The binder, a nanobody, covers a face of translation initiation factor IF-3 from an uncultured Oscillibacter species where two helices and their neighboring loops form a greasy patch ringed by charge. Structures and binding outcomes alike were computed from models, and no experiment has yet tested them.

Target sequence: MNYGKFRFEQSKREKEARKNQHVVEIKEIRMSPGIDIGDFNTKLKNAQKFIAEGNRVKVSVRFRGREMAHTDIGRTLLKRFAEQCAETAALDKDAKLEGRMMSIFLSPKTGK

Starting nanobody sequence: QVQLQESGGGLVQAGGSLRLSCAASGRTFEIYRMGWFRQAPGKEREFVAAIIWSDGSTKYVDSVKGRFTISRDNSKNTVYLEMNSLKPEDTAVYYCGASPTLSSRPPSERAYFYWGQGTQVTVSS

Predicted complex (target, then binder):
Amino acid sequence: MNYGKFRFEQSKREKEARKNQHVVEIKEIRMSPGIDIGDFNTKLKNAQKFIAEGNRVKVSVRFRGREMAHTDIGRTLLKRFAEQCAETAALDKDAKLEGRMMSIFLSPKTGK
Amino acid sequence: QVQLQESGGGLVQAGGSLRLSCAASGRTFEIYRMGWFRQAPGKEREFVAAIIWSDGSTKYVDSVKGRFTISRDNSKNTVYLEMNSLKPEDTAVYYCGASPTLSSRPPSERAYFYWGQGTQVTVSS
Repeated sequence: MNYGKFRFEQSKREKEARKNQHVVEIKEIRMSPGIDIGDFNTKLKNAQKFIAEGNRVKVSVRFRGREMAHTDIGRTLLKRFAEQCAETAALDKDAKLEGRMMSIFLSPKTGK
Repeated sequence: QVQLQESGGGLVQAGGSLRLSCAASGRTFEIYRMGWFRQAPGKEREFVAAIIWSDGSTKYVDSVKGRFTISRDNSKNTVYLEMNSLKPEDTAVYYCGASPTLSSRPPSERAYFYWGQGTQVTVSS
């Protein structure tokens, strides 16, 4: 066995594996509990694009001041968002409120 | 999905009264508020009245205050618009809208996620 050729082929395989490694980023999409339908649909389209690119997406509703009395609205919005991504993304966990932010995570489904 | 169906429109003489109804079905648990908008020919939809589903609080456009009353019946998933002292300028198609979100300020049709098909109200002099 040619040792130099073996090392060259190992390095090439490692370089190709690194090039083929898709960096999985967590893209963040943030909404308010007062979001209108146009903005909701725009953010949904962006999330679907990020998912198609192989990224995990954190979708959040941020509450300000008196909006904290209406966290059920955030659950409704996030549930709708997750349902409309369900063909291409899996919901990792139910919506969870942490501080003033309620979030879900959407991960791309494997395969095509 | 929330489906909305308006009823109660018609032709009425100025000074008369009508009661509009809007029945919601489907995923009605998503409704935070409902409202009425109207659209005259060649104009954008304009806000008339809204009601918060949980506590019954209301808002009205100034031009209908004292004449129109929005109310709800949670057991029937229905919102009503009682219209009194009708004027020819109230002539429009009246649309019912529903939203899972907080109210905007000022009220905007863009804040409503679901719409009915509309019911015609015509006020003759």

On the target, the greasy patch is built from I37, F40, I73 and L77. Acidic D36, D39 and E83 and basic K79 and R80 lie around it, and the loop from P33 to D36 runs along one edge.

The starting nanobody reached this face with CDR1 and CDR3. In CDR1, R27 formed a salt bridge with the target's E83 but sat near the like-charged K79, E30 lay against T76 with E83 close by, and Y32 covered H70 and I73. In CDR3, T101 touched G34 and L77, while L102 nestled among P33, E67, H70 and I73 and made a backbone-to-backbone hydrogen bond with P33. R110 paired with D36, F113 covered D36, I37, F40, L77 and R80, and Y114 hydrogen-bonded to R80.

## Round 1: F29S + P100F + P106V + Y114D

Due to F29S + P100F + P106V + Y114D, the interaction was predicted to be reinforced, and this design became the template. In CDR3, P100 had only grazed the target, whereas F100 lay against T76, L77 and R80. D114 replaced a hydrogen bond to R80 with a salt bridge, a natural match of acid and base that may have helped. In CDR1, F29 gave up a slight contact with K79, and position 106 touched nothing before or after. The four mutations came together, so none earns the credit alone.

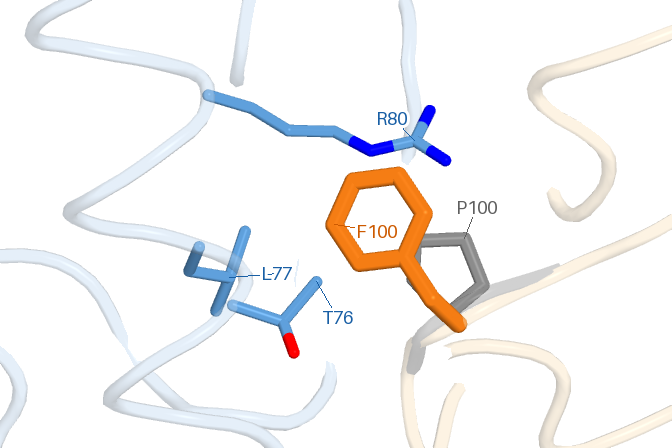
P100F beside the target's T76, L77 and R80, with the old side chain in gray, the new one in orange and the target in blue. Throughout, dashed lines are the polar contacts of just the one model drawn; the description keeps to bonds found in a majority of the models.

## Round 2: R27F + F100Y + T101N + R110E

If the binder was given R27F + F100Y + T101N + R110E, it would likely bind the target far worse, so the template stayed. The model found no dependable placement for this variant. In the template, R110 formed salt bridges with D36 and D39, and R27 formed one with E83. R110E would set an acid against two acids, and that repulsion probably contributed. F100 and T101 also changed, so the blame is shared.

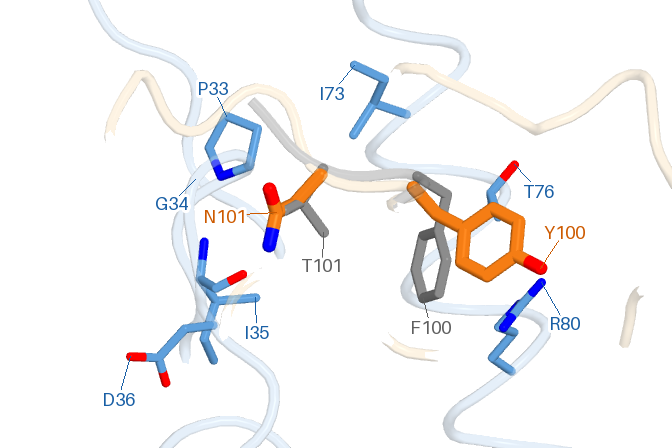
T101N and F100Y, laid onto the earlier design's pose, near the target's P33, G34, I35, D36, I73, T76 and R80.

## Round 3: V106L + D114Y

Affinity of the binder for the target following V106L + D114Y, with the template as reference, was predicted to decrease sharply. The template was kept. V106 had no steady contact to lose, but D114 held a salt bridge with the target's R80. Tyrosine carries no negative charge to replace it, which is the likelier source of trouble, although the variant had no reliable pose to confirm this.

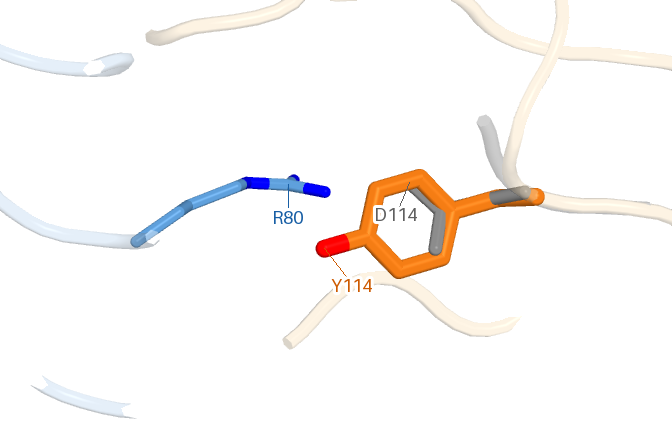
D114Y, laid onto the earlier design's pose, near the target's R80.

## Round 4: L102I + F113I

Due to L102I + F113I, the interaction was predicted to be badly undermined, and the template did not change. Both residues sit in CDR3 and both met greasy surface: L102 among P33, E67, H70 and I73, F113 over D36, I37 and F40. F113I swaps a broad aromatic ring for a smaller side chain, so lost coverage is a reasonable guess. The model settled on no trustworthy pose, and the two effects can't be separated.

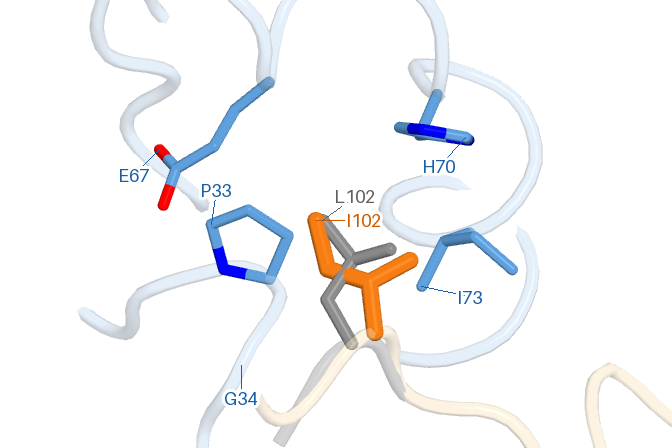
L102I near the target's P33, G34, E67, H70 and I73.

## Round 5: R27N + F100K + T101K + Y112H

If the binder carried R27N + F100K + T101K + Y112H, it was expected to bind the target far worse. The template stood. F100 had rested on T76, L77 and R80, and a lysine there would bring positive charge toward an arginine, a likely penalty. R27N also removed the partner of E83, T101 had hydrogen-bonded to the backbone of I35, and Y112 had only brushed I37. Again the binder could not be placed with confidence.

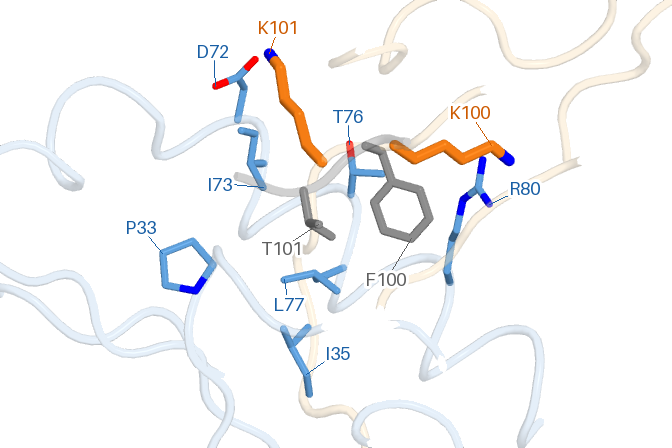
T101K and F100K, laid onto the earlier design's pose, near the target's P33, I35, D72, I73, T76, L77 and R80.

## Round 6: Y32N + P107R

Affinity of the binder for the target following Y32N + P107R, with the template as reference, was predicted to increase, and the pair was carried into a new template. The contacts don't explain why. In CDR1, Y32 had covered I73, while N32 made only a glancing contact. Position 107, in CDR3, met nothing either way. Elsewhere F113 gained I35, but E30 lost a salt bridge with K79 and T101 lost its contacts with I35 and L77.

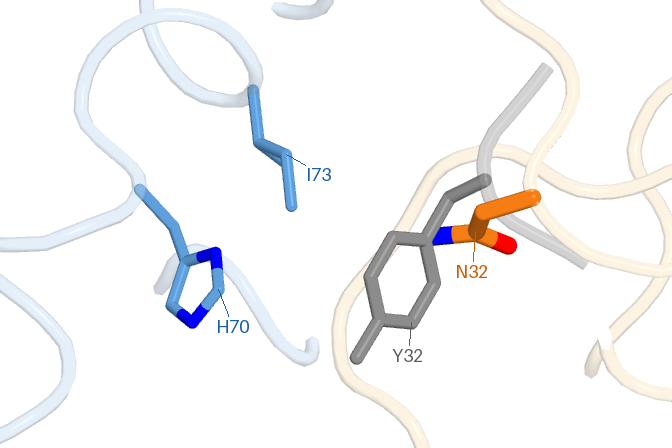
Y32N near the target's H70 and I73.

## Round 7: L102I + D114N

Due to L102I + D114N, the interaction was predicted to be severely undermined, leaving the template in place. I102 kept every contact L102 had made, including the backbone hydrogen bond with P33. The visible change was at 114, where the salt bridge with the target's R80 shrank to a slight touch. Asparagine is close to aspartate in size but neutral, so the missing charge is the more likely culprit.

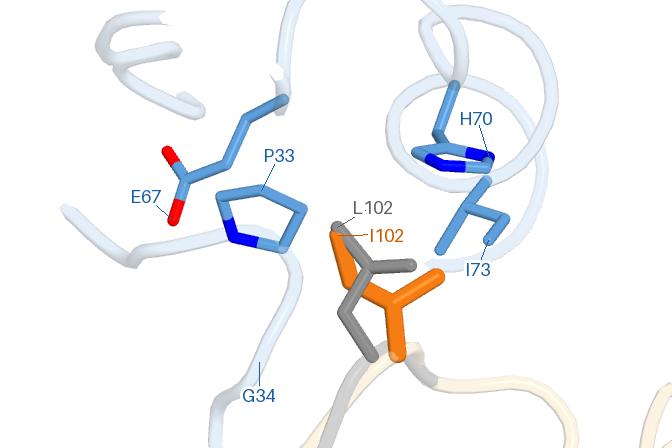
L102I near the target's P33, G34, E67, H70 and I73.

## Round 8: S103N + R107P + D114Y

If the binder was given S103N + R107P + D114Y, it would likely bind the target far worse, and the template was retained. N103 did gain something: its side chain hydrogen-bonded to the backbone of G34, which S103 had merely grazed. R107P altered no contact. Y114, however, only skimmed R80, and F100 lost its hold on that same arginine. The lost charge pair probably outweighed the new hydrogen bond.

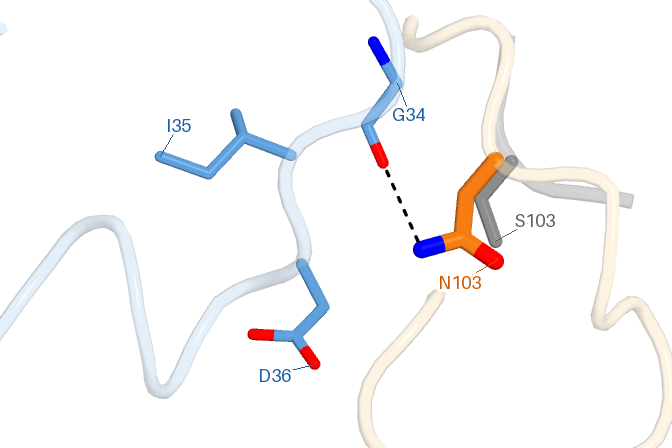
S103N near the target's G34, I35 and D36.

## Round 9: N32Y + S104N + R110K + D114Y

Affinity of the binder for the target following N32Y + S104N + R110K + D114Y, with the template as reference, was predicted to drop steeply. The template held. R110K keeps the positive charge that faced D36 and D39, so charge at 110 is no obvious explanation. D114Y once more removed the acid opposite R80, which may have mattered more. N32 had touched I73 only lightly and S104 had met nothing. No firm pose emerged, so the share of each mutation is unknown.

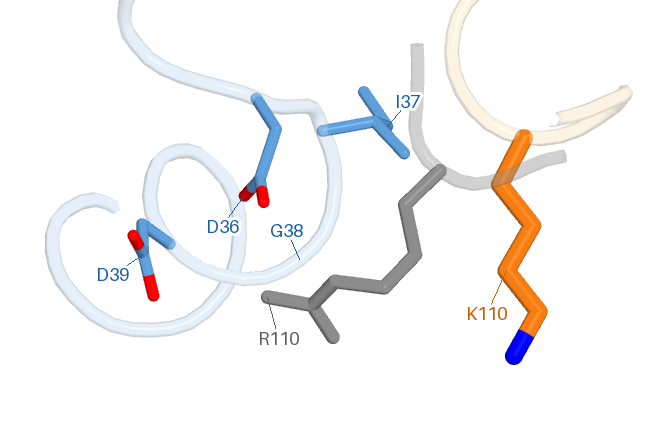
R110K near the target's D36, I37, G38 and D39.

## Round 10: E30Q + L102I + Y112F + F113Y

Due to E30Q + L102I + Y112F + F113Y, the interaction was predicted to be heavily undermined, and the template remained. Q30 still lay on T76 but lost the salt bridge E30 had made with R80. I102 kept its greasy neighbors yet lost the backbone hydrogen bond with P33. Y113 gained side-chain hydrogen bonds to the backbones of I35 and D36, and F112 brushed I37 as Y112 had. With gains and losses mixed, the contacts don't single out a cause.

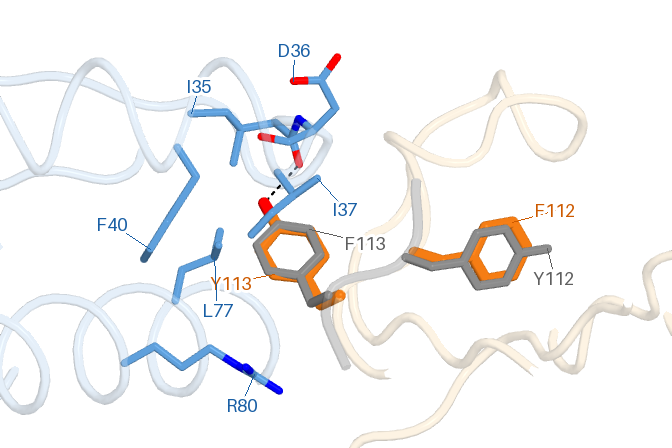
F113Y and Y112F near the target's I35, D36, I37, F40, L77 and R80.

## Round 11: R27S + F100M

If the binder took on R27S + F100M, it was expected to bind the target worse, so the template was unchanged. R27 had paired with E83 and lain along K79, whereas S27 only grazed K79. Serine has no charge to offer E83, which probably cost something. M100 still covered T76 and L77 but let go of R80. New contacts from E30 to K79 and from T101 to G34 and I35 did not make up the difference.

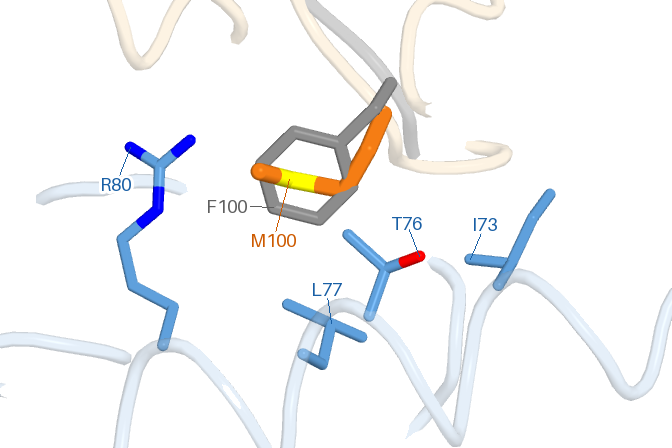
F100M near the target's I73, T76, L77 and R80.

## Round 12: E30A + S103G + Y112M

Affinity of the binder for the target following E30A + S103G + Y112M, with the template as reference, was predicted to increase, and the trio entered the template. A30 gave up the salt bridge with R80 and most of the contact with T76. G103 lost a slight touch on G34, and M112 met I37 as lightly as Y112 had. Elsewhere, R105 formed a new salt bridge with D36 and F113 reached R80. That new pairing of opposite charges may have helped, but no single mutation can be credited.

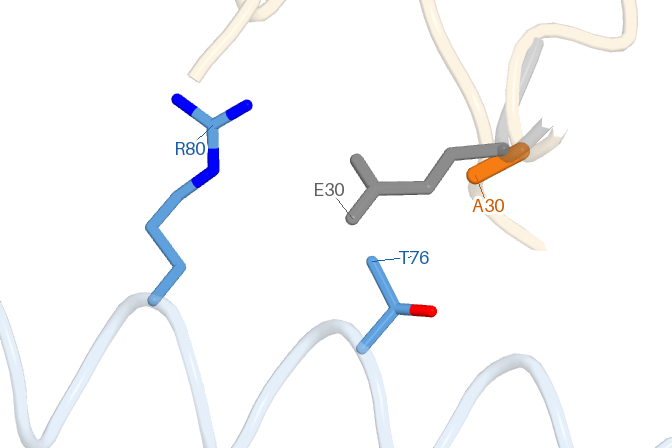
E30A near the target's T76 and R80.

## Round 13: F100D + R105Y + R110Y + D114Y

Due to F100D + R105Y + R110Y + D114Y, the interaction was predicted to be profoundly undermined, and the template was not replaced. Three of these CDR3 positions held salt bridges: R105 with D36, R110 with D36 and D39, and D114 with R80. Tyrosine can't replace any of those charges, a likely reason for the fall. F100D also took an aromatic ring off T76 and L77. The model gave no credible pose.

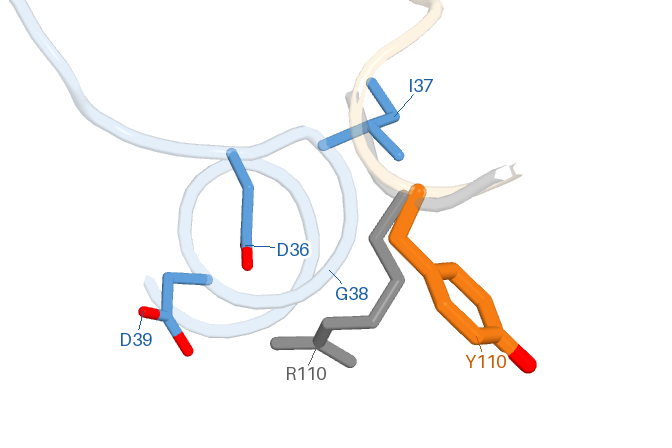
R110Y, laid onto the earlier design's pose, near the target's D36, I37, G38 and D39.

## Round 14: F100W + T101N + F113N

If the binder was given F100W + T101N + F113N, it would likely bind the target far worse. The template was kept. F113 had covered I35, D36, I37, F40, L77 and R80, and a small polar asparagine suits that largely greasy surface poorly. W100 kept an aromatic ring, and T101 had made only light contacts, but without a dependable pose their roles stay open.

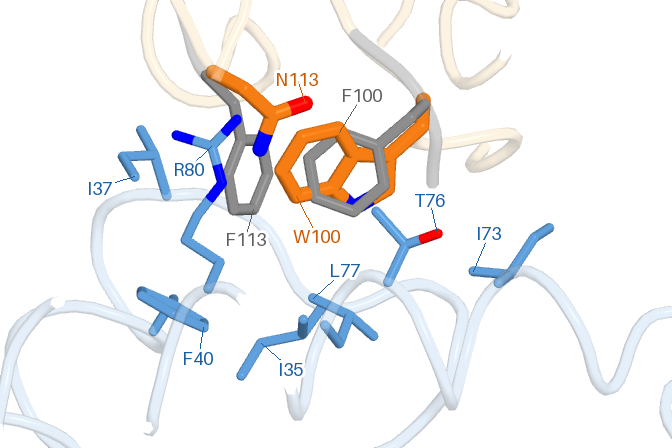
F100W and F113N, laid onto the earlier design's pose, near the target's I35, I37, F40, I73, T76, L77 and R80.

## Round 15: F100I + L102K + R105D

Affinity of the binder for the target following F100I + L102K + R105D, with the template as reference, was predicted to decrease greatly, and the template stayed. R105D would turn a salt bridge with D36 into acid facing acid, a plausible source of repulsion. L102K also put a charge where leucine had met P33 and I73, and F100I removed a ring. The binder's placement was again uncertain.

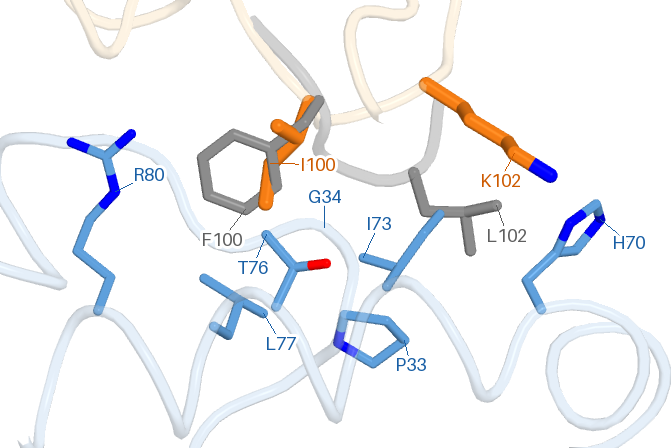
L102K and F100I, laid onto the earlier design's pose, near the target's P33, G34, H70, I73, T76, L77 and R80.

## Round 16: T101W + L102H + M112W

Due to T101W + L102H + M112W, the interaction was predicted to be strongly undermined, and the template was left as it was. T101 had lightly touched P33, G34, I35, I73 and L77, and M112 had grazed I37. Tryptophan is far bulkier than either, so crowding is a fair suspicion. L102H also put a more polar side chain among greasy neighbors. No reliable pose was found to tell these apart.

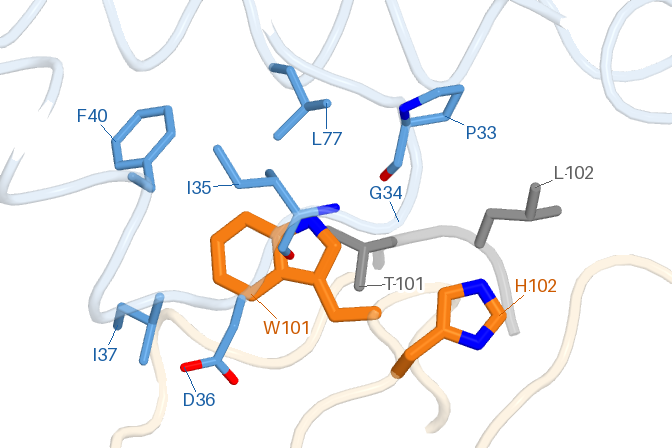
T101W and L102H near the target's P33, G34, I35, D36, I37, F40 and L77.

## The design that came out ahead

The best design overall was the one from round 12, predicted to bind far better than the starting nanobody.

Final nanobody sequence: QVQLQESGGGLVQAGGSLRLSCAASGRTSAINRMGWFRQAPGKEREFVAAIIWSDGSTKYVDSVKGRFTISRDNSKNTVYLEMNSLKPEDTAVYYCGASFTLGSRVRSERAMFDWGQGTQVTVSS

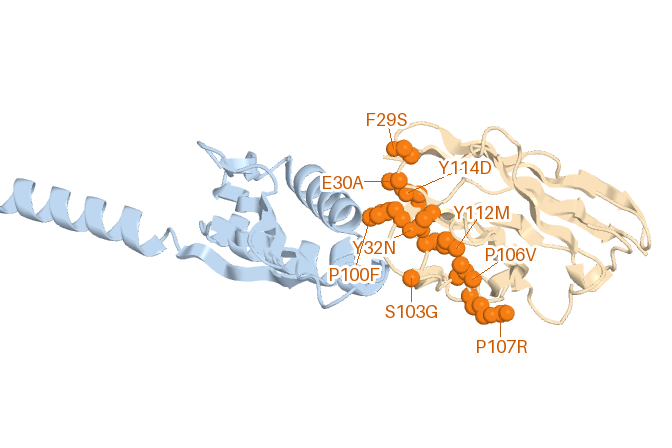
The whole final complex, with the target in pale blue, the binder in pale orange and the side chains that differ from the start as orange spheres.

## What this target wants from a binder

The predictions favor a greasy center held in place by matched charges. F113 covers I37, F40 and L77, L102 fills the space by P33, H70 and I73, and F100 lies over T76 and L77. Every replacement tried at these three positions fared worse, though always alongside other mutations. Even tryptophan and tyrosine at 100, or isoleucine at 102, came with large predicted losses.

Around that center, the predictions favor an acid at 114 facing R80, arginines at 105 and 110 facing D36, and an arginine at 27 facing E83. Tyrosine or asparagine at 114 always accompanied a large drop. Lysine at 110 did too, so positive charge alone may not be enough there.

T101 is best left alone, since asparagine, lysine and tryptophan all came with large losses. Positions 30, 32, 103 and 112 accepted alanine, asparagine, glycine and methionine within improved designs, but other choices there appeared in designs that fell.

What to avoid is clearest from the chemistry: acids facing D36 and D39, added positive charge near R80, and polar groups over the greasy center.